# Minibinder changes against RsfS

The target is ribosomal silencing factor RsfS from a Chloroflexota bacterium.

Target sequence: MERPRRVKSPRKLPRKAEPQGILDFAHLAIDAVESKKGSAIVLLDVRNLSMFTDYFLICSGESERQIKAIAGGVQEALDTGGLRRLGHEGSAESGWVLLDYGDLMVHIFAPEQRDYYDLEELWKEAPRVVTIQ

Starting binder: NKEKEELFEKILEDVEKKMKEKGMEGLENYYAQQPLLAERVFLEVVKEMETKTEEELLEIAKKKIEKKLEGFIEFEEEMKKKKQ

Structure prediction before any mutation:
Amino acid sequence: MERPRRVKSPRKLPRKAEPQGILDFAHLAIDAVESKKGSAIVLLDVRNLSMFTDYFLICSGESERQIKAIAGGVQEALDTGGLRRLGHEGSAESGWVLLDYGDLMVHIFAPEQRDYYDLEELWKEAPRVVTIQ
Amino acid sequence: NKEKEELFEKILEDVEKKMKEKGMEGLENYYAQQPLLAERVFLEVVKEMETKTEEELLEIAKKKIEKKLEGFIEFEEEMKKKKQ
């Protein structure tokens, strides 16, 4: 297995790049989450707020098996679409999986971990590009 | 803004150091926790950049890092108990 890439490097400048390409990938990831019955899907635009990414995709899985299925589905969809994964942290067993695609961060939470980390409150000023219950 | 980036990088370094001192390298989300905590602390501290020196800001950040790590450790212990 390749050594995991660390998710910690801040970007040096705000990004003003055209967002259309990464948003297309975000929608592919959302479709994958839905196909695995993931829930509470939120896509946040943090381009002017976060030091290290452009978009957060946040979703929930109700069990370890479902979280694994969601993570696998997202990875397969984005790989097929041509977006290379830069990093992977956590596990379904821990209740938090982070898939790092650079300009897109995908967070898959069990419910208690989602409530604890509360990324939506941290980034409450971010436009919500997508919200699916 | 270069000043904000330098402040963030120093906060991140302090987070990395403190988590290592607390022996947290075994966490499955260890590397994801570092930037997340650093960003939470940074967002709280950056609001005071116009009224405080860098040294004052970093000292405030260190106290916030410690408090947030104490809360995180408590959360992890409670989740562990629920699985027993």
């Amino acid at each position: 297995m390749e050594r995991p890439r660390r998710v910690k490097s801040p970007r040096k400048l705000p990004r003003k790049a055209e967002p259309q390409g990464i948003l297309d990938f975000a929608h592919l990831a959302i479709d994958a989450v839905e196909s695995k019955k993931g829930s509470a899907i939120v896509l946040l635009d943090v381009r002017n707020l976060s030091m290290f990414t452009d978009y957060f995709l946040i979703c929930s899985g109700e069990s370890e098996r479902q979280i694994k299925a969601i993570a696998g589905g997202v990875q397969e969809a984005l790989d097929t679409g041509g977006l290379r994964r830069l990093g992977h942290e956590g596990s379904a067993e821990s209740g938090w999986v982070l898939l790092d695609y650079g300009d897109l961060m995908v967070h898959i939470f069990a419910p208690e971990q989602r409530d604890y980390y509360d990324l939506e409150e941290l980034w409450k000023e971010a436009p919500r590009v997508v919200t699916i219950q | 803004n270069k000043e904000k980036e330098e402040l963030f990088e120093k906060i991140l370094e302090d987070v990395e150091k403190k988590m290592k001192e607390k022996g947290m390298e075994g966490l499955e989300n260890y590397y994801a926790q570092q930037p997340l905590l650093a960003e939470r602390v940074f967002l709280e501290v950056v609001k005071e950049m116009e009224t405080k020196t860098e040294e004052e800001l970093l000292e405030i950040a260190k106290k916030k890092i410690e408090k947030k790590l104490e809360g995180f450790i408590e959360f992890e212990e409670e989740m562990k108990k629920k699985k027993q």

Every structure and binding effect here is a computer prediction rather than a measurement.

## The loop before helix 2 and its neighbours

The first step, L12Y with E28D, is predicted to improve binding. In helix 1, Leu12 only grazes the target's Lys8, whereas the larger tyrosine reaches target Phe52. In the loop, Asp28 keeps the glutamate's hydrogen bond to target Ser91 and settles against Gly90 with a backbone-to-backbone hydrogen bond, although binder Asn29 loses its own bond there. The aromatic contact or the snugger loop could explain the gain, and both changes enter the current lead.

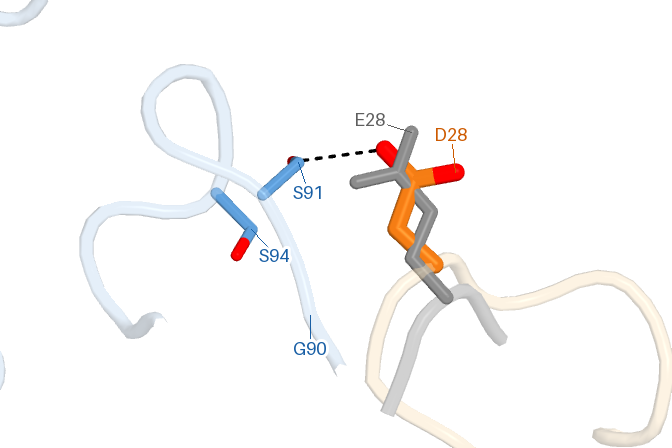
E28D beside target Gly90, Ser91 and Ser94, with the old side chain gray, the new one orange and target residues blue. In every panel, a dashed line is a polar contact in that particular model; the text counts only contacts that most of the models share.

E25H with Y31S scores below the current lead. Loop position 25 makes no lasting contact with either side chain. In helix 2, Tyr31 lies against target Pro4 and Glu89, while serine hydrogen-bonds to Glu89 but no longer reaches Pro4. The new bond may not repay the lost surface.

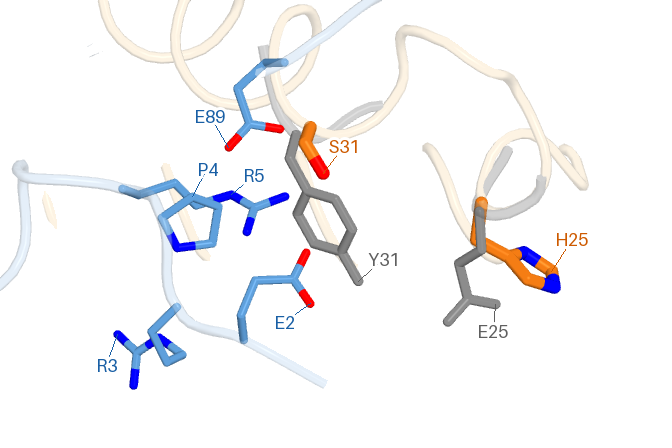
Y31S and E25H, with target Arg3, Pro4, Arg5 and Glu89.

Combining F8M, D28N, Y31M and F75N is expected to hurt badly. No reliable complex emerges, so only the old contacts can guide us. Three aromatic rings go at once: Phe8 from target Pro10, Met51 and Phe52, Tyr31 from Pro4 and Glu89, and Phe75 from Gln113 and Tyr116. That loss seems a likelier cause than turning Asp28 into an amide.

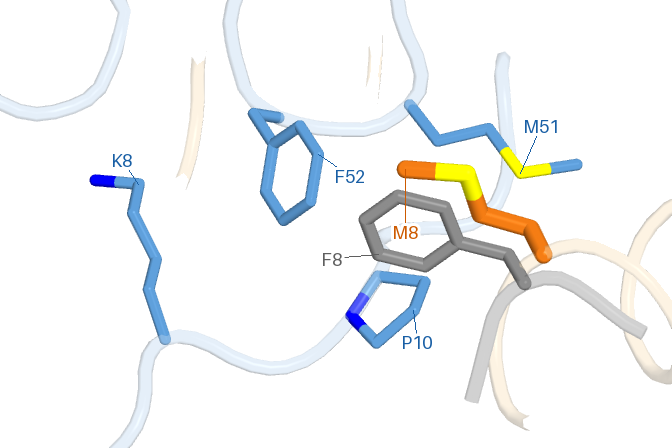
F8M, with target Lys8, Pro10, Met51 and Phe52.

N29H plus Q33V is predicted to impair binding. His29 keeps the asparagine's contact with target Trp96 and adds hydrogen bonds to Ser94 and Tyr117. Val33 still touches target Tyr117, but gives up the glutamine's hydrogen bond to it and its contact with Trp96. Thinner coverage of the tryptophan may outweigh the extra bonds.

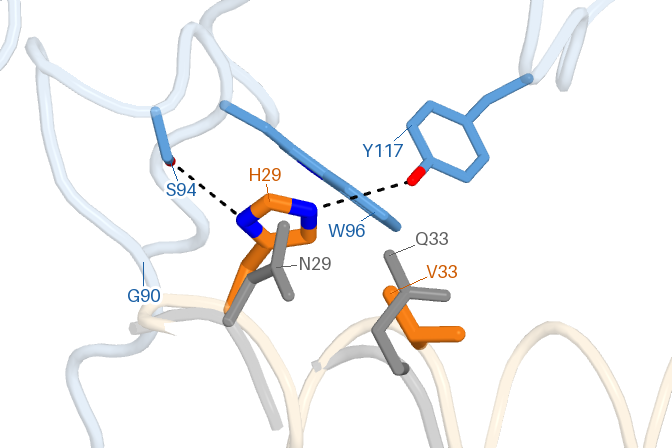
N29H and Q33V, with target Gly90, Ser94, Trp96 and Tyr117.

The set N1G, D28P, L36V and M49I scores far below the current lead. Binder positions 1 and 49 stay clear of the target. Pro28 rests on target Ser94 and, lacking a backbone NH or polar side chain, loses the aspartate's bonds to Gly90 and Ser91. Leu36 in helix 2 spans target Trp96, Tyr117 and Leu119, but valine reaches only Trp96. Loosening both sites together may be the problem, without either change being harmful in every setting.

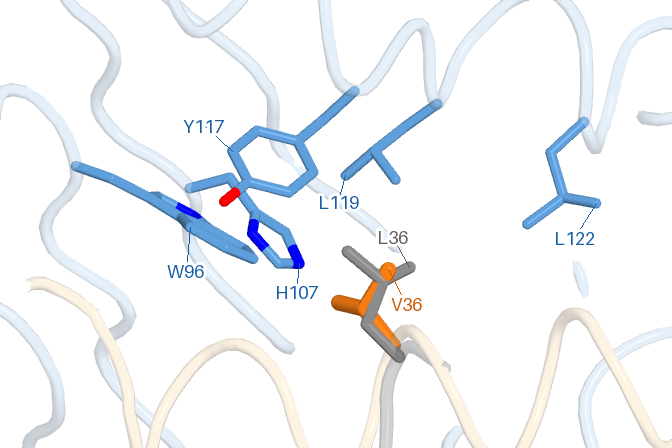
L36V, with target Trp96, Tyr117, Leu119 and Leu122.

## The helical face toward Trp96 and Leu122

K20S, N29S, L36W and K83L together are expected to hurt a great deal, and the model cannot place the binder with confidence. Lys20 has no steady contact to lose, while Asn29 touches target Trp96. A tryptophan may be too bulky for Leu36's space among target Trp96, Tyr117 and Leu119. Replacing Lys83 also removes the amine that forms a salt bridge with target Glu64 and a hydrogen bond to the Glu93 backbone.

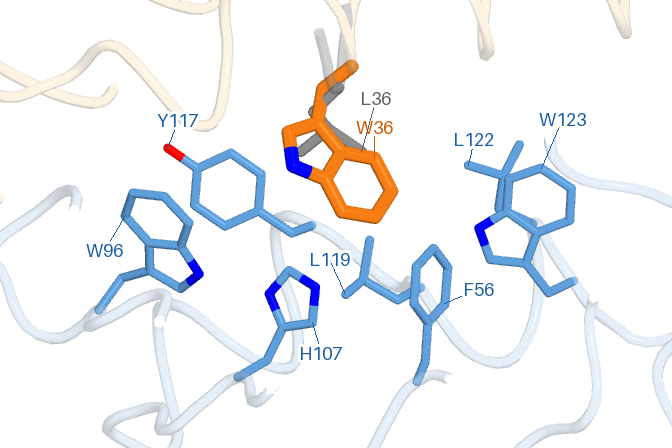
L36W, with target Trp96, His107, Tyr117, Leu119 and Trp123.

R40E with F42Y scores about level with the current lead, which stays as it is. Glu40 loses the arginine's hydrogen bond to the backbone of target Tyr117 but still leans on Leu122. Tyr42 meets target Met51 just as phenylalanine does. Tolerance of a charge reversal suggests that the arginine's bond is not essential here.

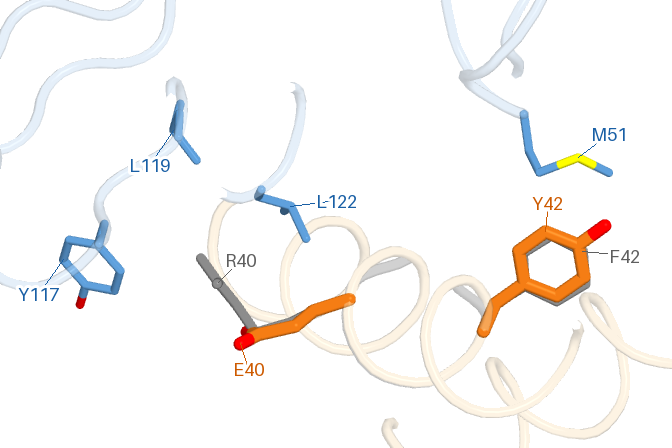
R40E and F42Y, with target Met51, Tyr117, Leu119 and Leu122.

The pair E16P and E25F is predicted to impair binding. Neither original glutamate holds on to the target, and Phe25 does not either, while Pro16 gains a contact with target Val7. Proline inside helix 1 may distort the scaffold, which would fit the loss of binder Glu5's contact with target Pro10 and of Phe72's backbone bond to target Tyr116.

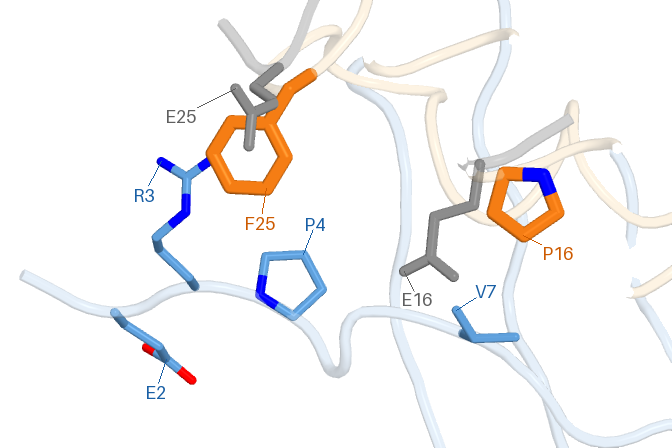
E16P and E25F, with target Glu2, Arg3, Pro4 and Val7.

D28L with F75I scores far lower than the current lead and gives no trustworthy binding arrangement. Leucine cannot reproduce Asp28's side-chain hydrogen bond to target Ser91. In helix 3, branched isoleucine probably substitutes poorly for the flat ring lying against target Gln113 and Tyr116.

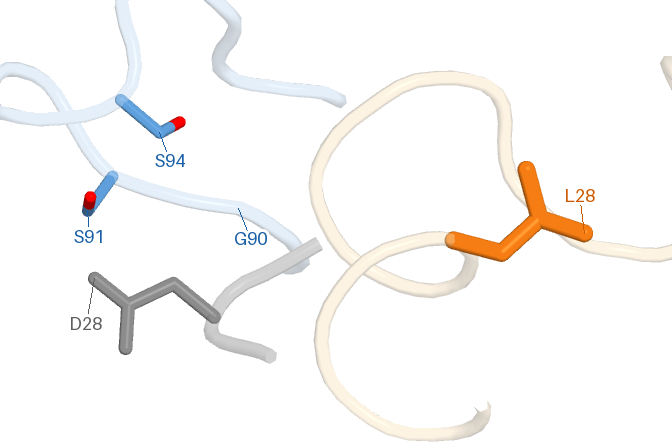
D28L laid onto the earlier design's pose, with target Gly90, Ser91 and Ser94.

Next come A32W, L36M, F42I and F75V, which are predicted to impair binding severely, again without a dependable complex. Ala32 sits against target Trp96 and Leu98, where a tryptophan might not fit. The other changes alter the binder's contacts with target Leu119, Met51 and Tyr116, so the blame cannot be assigned.

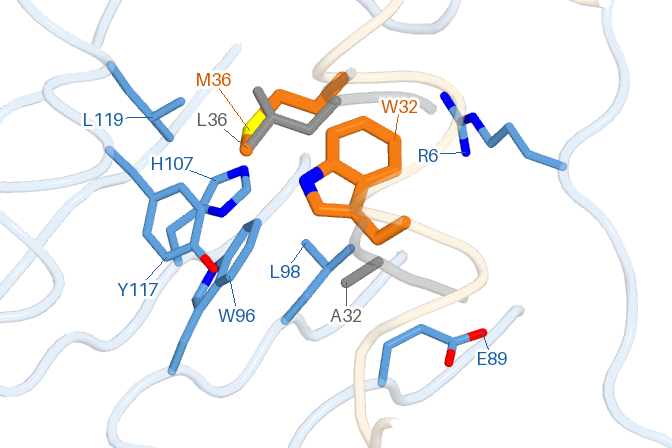
A32W and L36M, with target Glu89, Trp96, Leu98, Tyr117 and Leu119.

E25N with F75I is expected to hurt heavily, and the binder's placement is again uncertain. Glu25 makes no steady target contact, and F75I now fares badly with two different partners. That points to the loss of the ring against target Gln113 and Tyr116, though the change is not tested alone.

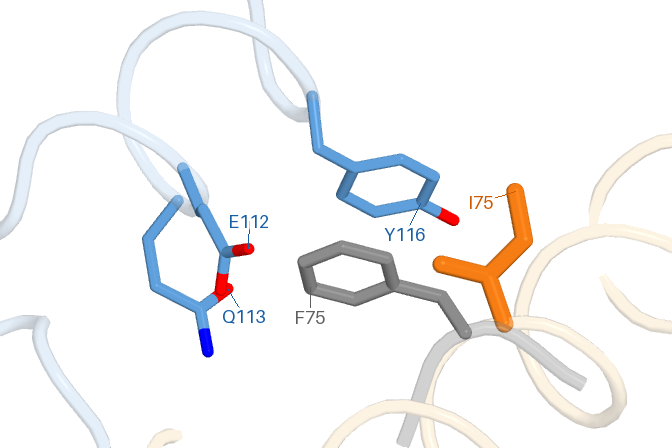
F75I, with target Glu112, Gln113 and Tyr116.

The combination D28P, Y31K, A32L and E50K is predicted to improve binding greatly. Leu32 covers target Glu89 as well as the Trp96 and Leu98 that alanine touches, plausibly filling out a hydrophobic patch. Lys31 gives up target Pro4 but stays against Glu89, where its positive charge may suit. Lys50, like the glutamate before it, makes no lasting contact.

Pro28 again drops the bonds to target Gly90 and Ser91, only brushing Ser94 and Tyr117, but this time binder Asn29 hydrogen-bonds to both the backbone and side chain of Ser94. That may be why proline is tolerated here. No single change can claim the gain, and all four pass into the current lead.

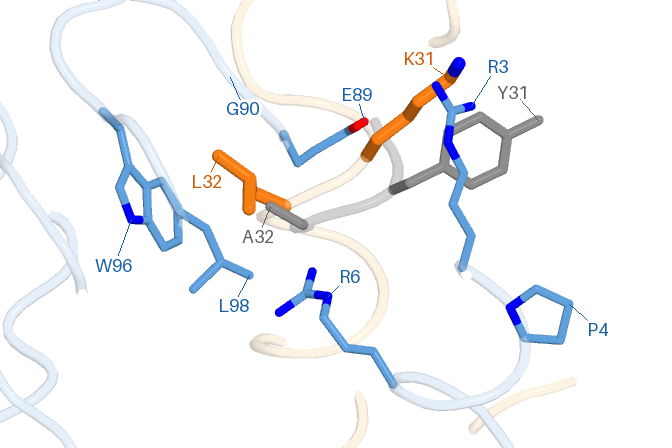
A32L and Y31K, with target Pro4, Glu89, Trp96 and Leu98.

K2L, Y12I, K31S and E39L score far below this new lead, and the binder shifts on the target. Position 2 makes no steady contact, and by now neither does position 12. Ser31 trades the lysine's contact with target Glu89 for a hydrogen bond. Glu39 lies against target Phe52 and Trp123, whereas leucine only skims Leu122 and Trp123, so a greasier side chain need not fit an aromatic patch better. Binder Lys83 also loses its salt bridge to target Glu64.

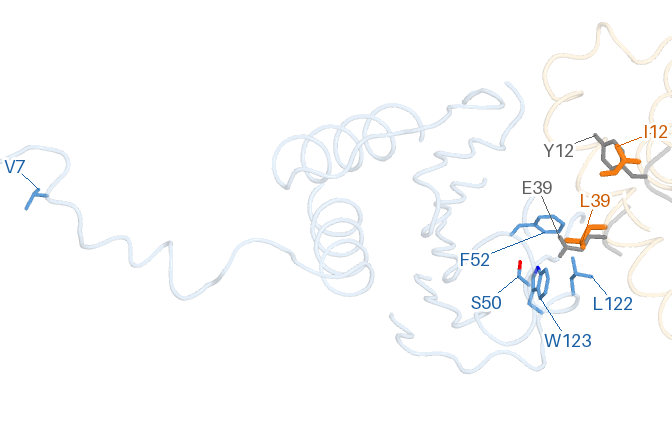
E39L and Y12I, with target Val7, Phe52, Leu122 and Trp123.

N1S, L32Y, P35L and R40Q are expected to hurt substantially. Position 1 remains out of contact. Tyr32 keeps target Trp96 and Leu98 and hydrogen-bonds to His107, but leaves Glu89. Leu35 reaches target Val7 and Phe52, where proline only grazes Arg6, and Gln40 keeps target Leu122 without the bond to Tyr117. The added contacts do not explain the drop. Perhaps the larger ring at 32 displaces its neighbours, since binder Asn29 loses its bonds to target Ser94 and Leu36 lets go of Tyr117.

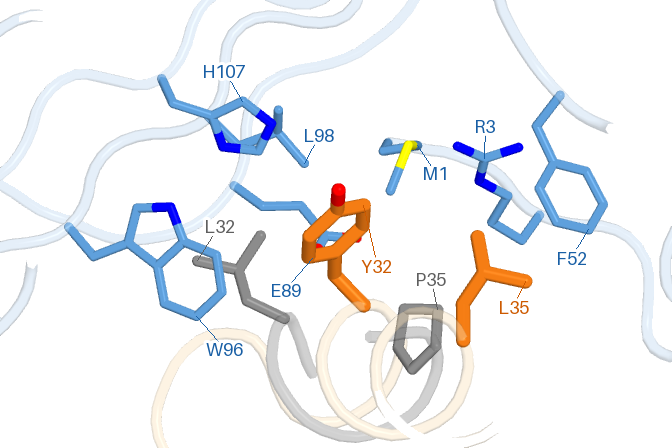
L32Y and P35L, with target Phe52, Glu89, Trp96, Leu98 and His107.

## Helix 3 and the Tyr116 patch

P28S, P35M, L36V and F72D together score above the current lead, with a shift in the binder's position. Ser28 restores the hydrogen bonds to target Gly90 and Ser91, while binder Asn29 releases Ser94's hydrogen bonds. Met35 reaches target Leu98, which proline does not. Val36 loses target Tyr117 but holds both Trp96 and Leu119, suggesting that valine can fit in this setting.

In helix 3, Asp72 gives up the phenylalanine's contact with target Tyr117. It keeps the backbone bond to Tyr116, lies against that residue and adds another hydrogen bond to it. All four changes are carried forward, with the credit unresolved.

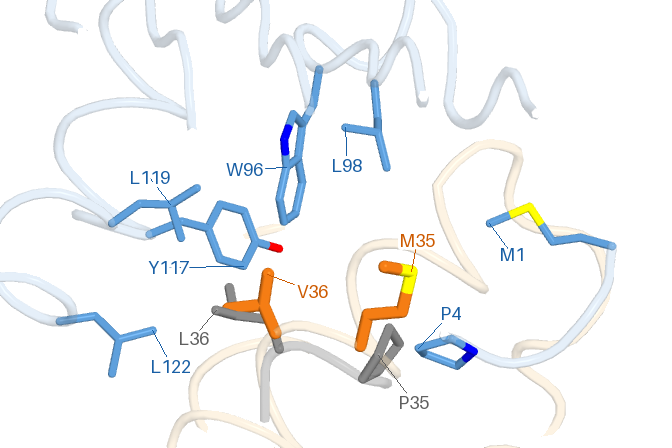
L36V and P35M, with target Trp96, Leu98, Tyr117 and Leu119.

E9D, L43D, D72N and E76M are predicted to impair binding sharply. Asp9 forms a salt bridge with target Arg5, where glutamate only brushes Arg3, and Asn72 preserves the aspartate's contacts with target Tyr116. The likelier costs lie elsewhere. Asp43 puts a charge against target Leu122 and loses the leucine's contact with Trp123, while Met76 cannot keep the glutamate's hydrogen bond to target Tyr117.

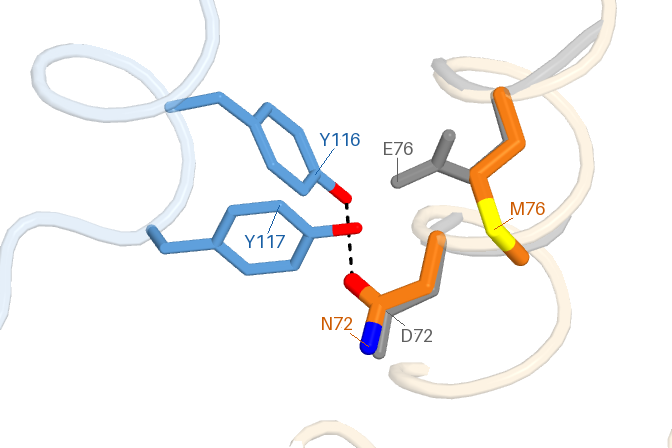
D72N and E76M, with target Tyr116 and Tyr117.

Y12V, S28L, K31Y and E39F score well below the current lead, with no convincing docked structure. Tyr12 has no steady contact, but the other changes remove Ser28's hydroxyl from target Ser91, Lys31's charge from beside Glu89, and Glu39 from Phe52 and Trp123. A rigid ring at 39 may crowd those target aromatics, although this step cannot show it.

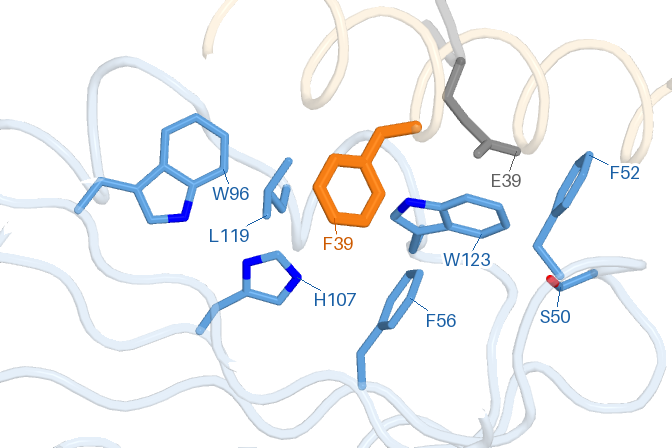
E39F, with target Ser50, Phe52, Leu119 and Trp123.

The set F8N, E9M, D72N and F75M is expected to hurt considerably. Asn8 touches target Met51 instead of Phe52, Met9 has no steady partner, and Asn72 again keeps the bonds to target Tyr116. Met75 retains target Gln113 and Tyr116 but exchanges Tyr117 for Glu112, while binder Glu76 and Met79 lose their respective holds on Tyr117 and Glu112. Removing aromatic rings from two separate patches is a plausible cause.

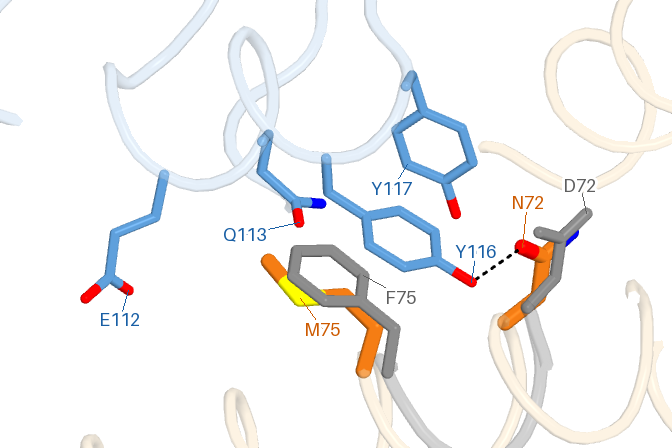
F75M and D72N, with target Glu112, Gln113, Tyr116 and Tyr117.

G71S with F75D is predicted to impair binding strongly, and the binder moves. Ser71 only brushes target Tyr116, losing the glycine's backbone bond. Asp75 hydrogen-bonds to target Tyr116 but abandons Gln113 and Tyr117. Binder Asp72's backbone bond, Glu76's hydrogen bond and Lys83's salt bridge also disappear, suggesting that helix 3 has come unseated.

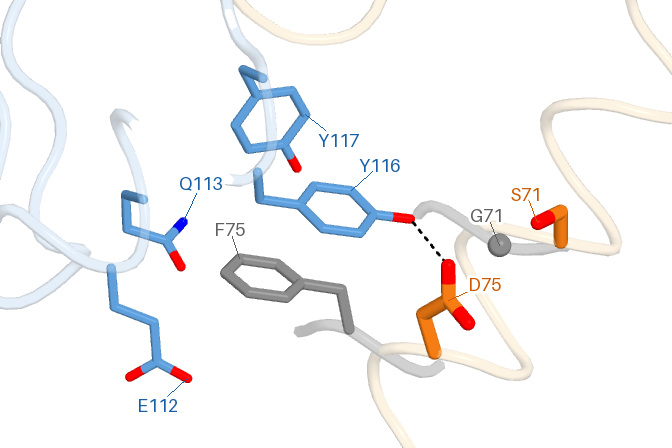
F75D and G71S, with target Glu112, Gln113, Tyr116 and Tyr117.

## What RsfS wants from a binder

The best design overall comes from the P28S, P35M, L36V and F72D step. It scores far above the start, has a confidently predicted interface, and carries L12Y, E28S, Y31K, A32L, P35M, L36V, E50K and F72D.

Final binder: NKEKEELFEKIYEDVEKKMKEKGMEGLSNYKLQQMVLAERVFLEVVKEMKTKTEEELLEIAKKKIEKKLEGDIEFEEEMKKKKQ

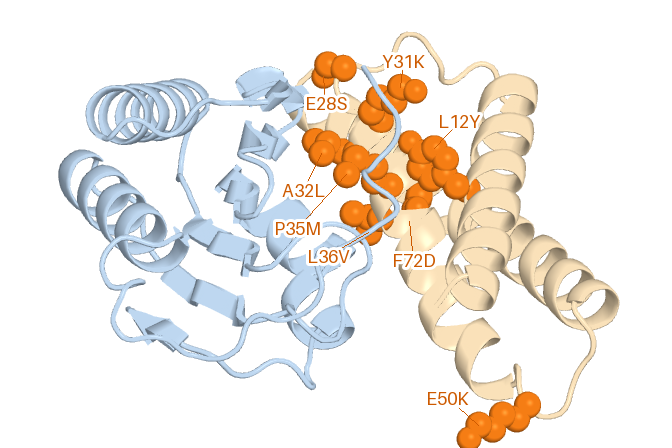
The whole final complex, with the target pale blue, the binder pale orange and side chains that differ from the start as orange spheres.

The predictions favor medium-sized hydrophobic side chains along helix 2: Leu32, Met35 and Val36 over the target's Trp96, Leu98 and Leu119, and Leu43 against Leu122 and Trp123. Binder Glu39 is worth keeping beside target Phe52 and Trp123, as is Phe8 against Phe52. In the loop, a small polar residue at 28, serine or aspartate, suits target Gly90 and Ser91, while proline depends on its setting. Binder Lys31 is compatible with target Glu89, and positions 40 and 42 show some tolerance.

In helix 3, the predictions favor Phe75 against target Gln113, Tyr116 and Tyr117, since every design that replaces it scores far lower. Around it, binder Gly71 and Asp72 hydrogen-bond to target Tyr116, Glu76 bonds to Tyr117, Met79 meets Glu112, and Lys83 pairs with Glu64.

They argue against large aromatics at 32 or 36, leucine at 28, leucine or phenylalanine at 39, a charge at 43, proline within helix 1, and trading an aromatic contact for a lone hydrogen bond. Since every step combines changes, these preferences are inferred from groups of substitutions and are not isolated effects.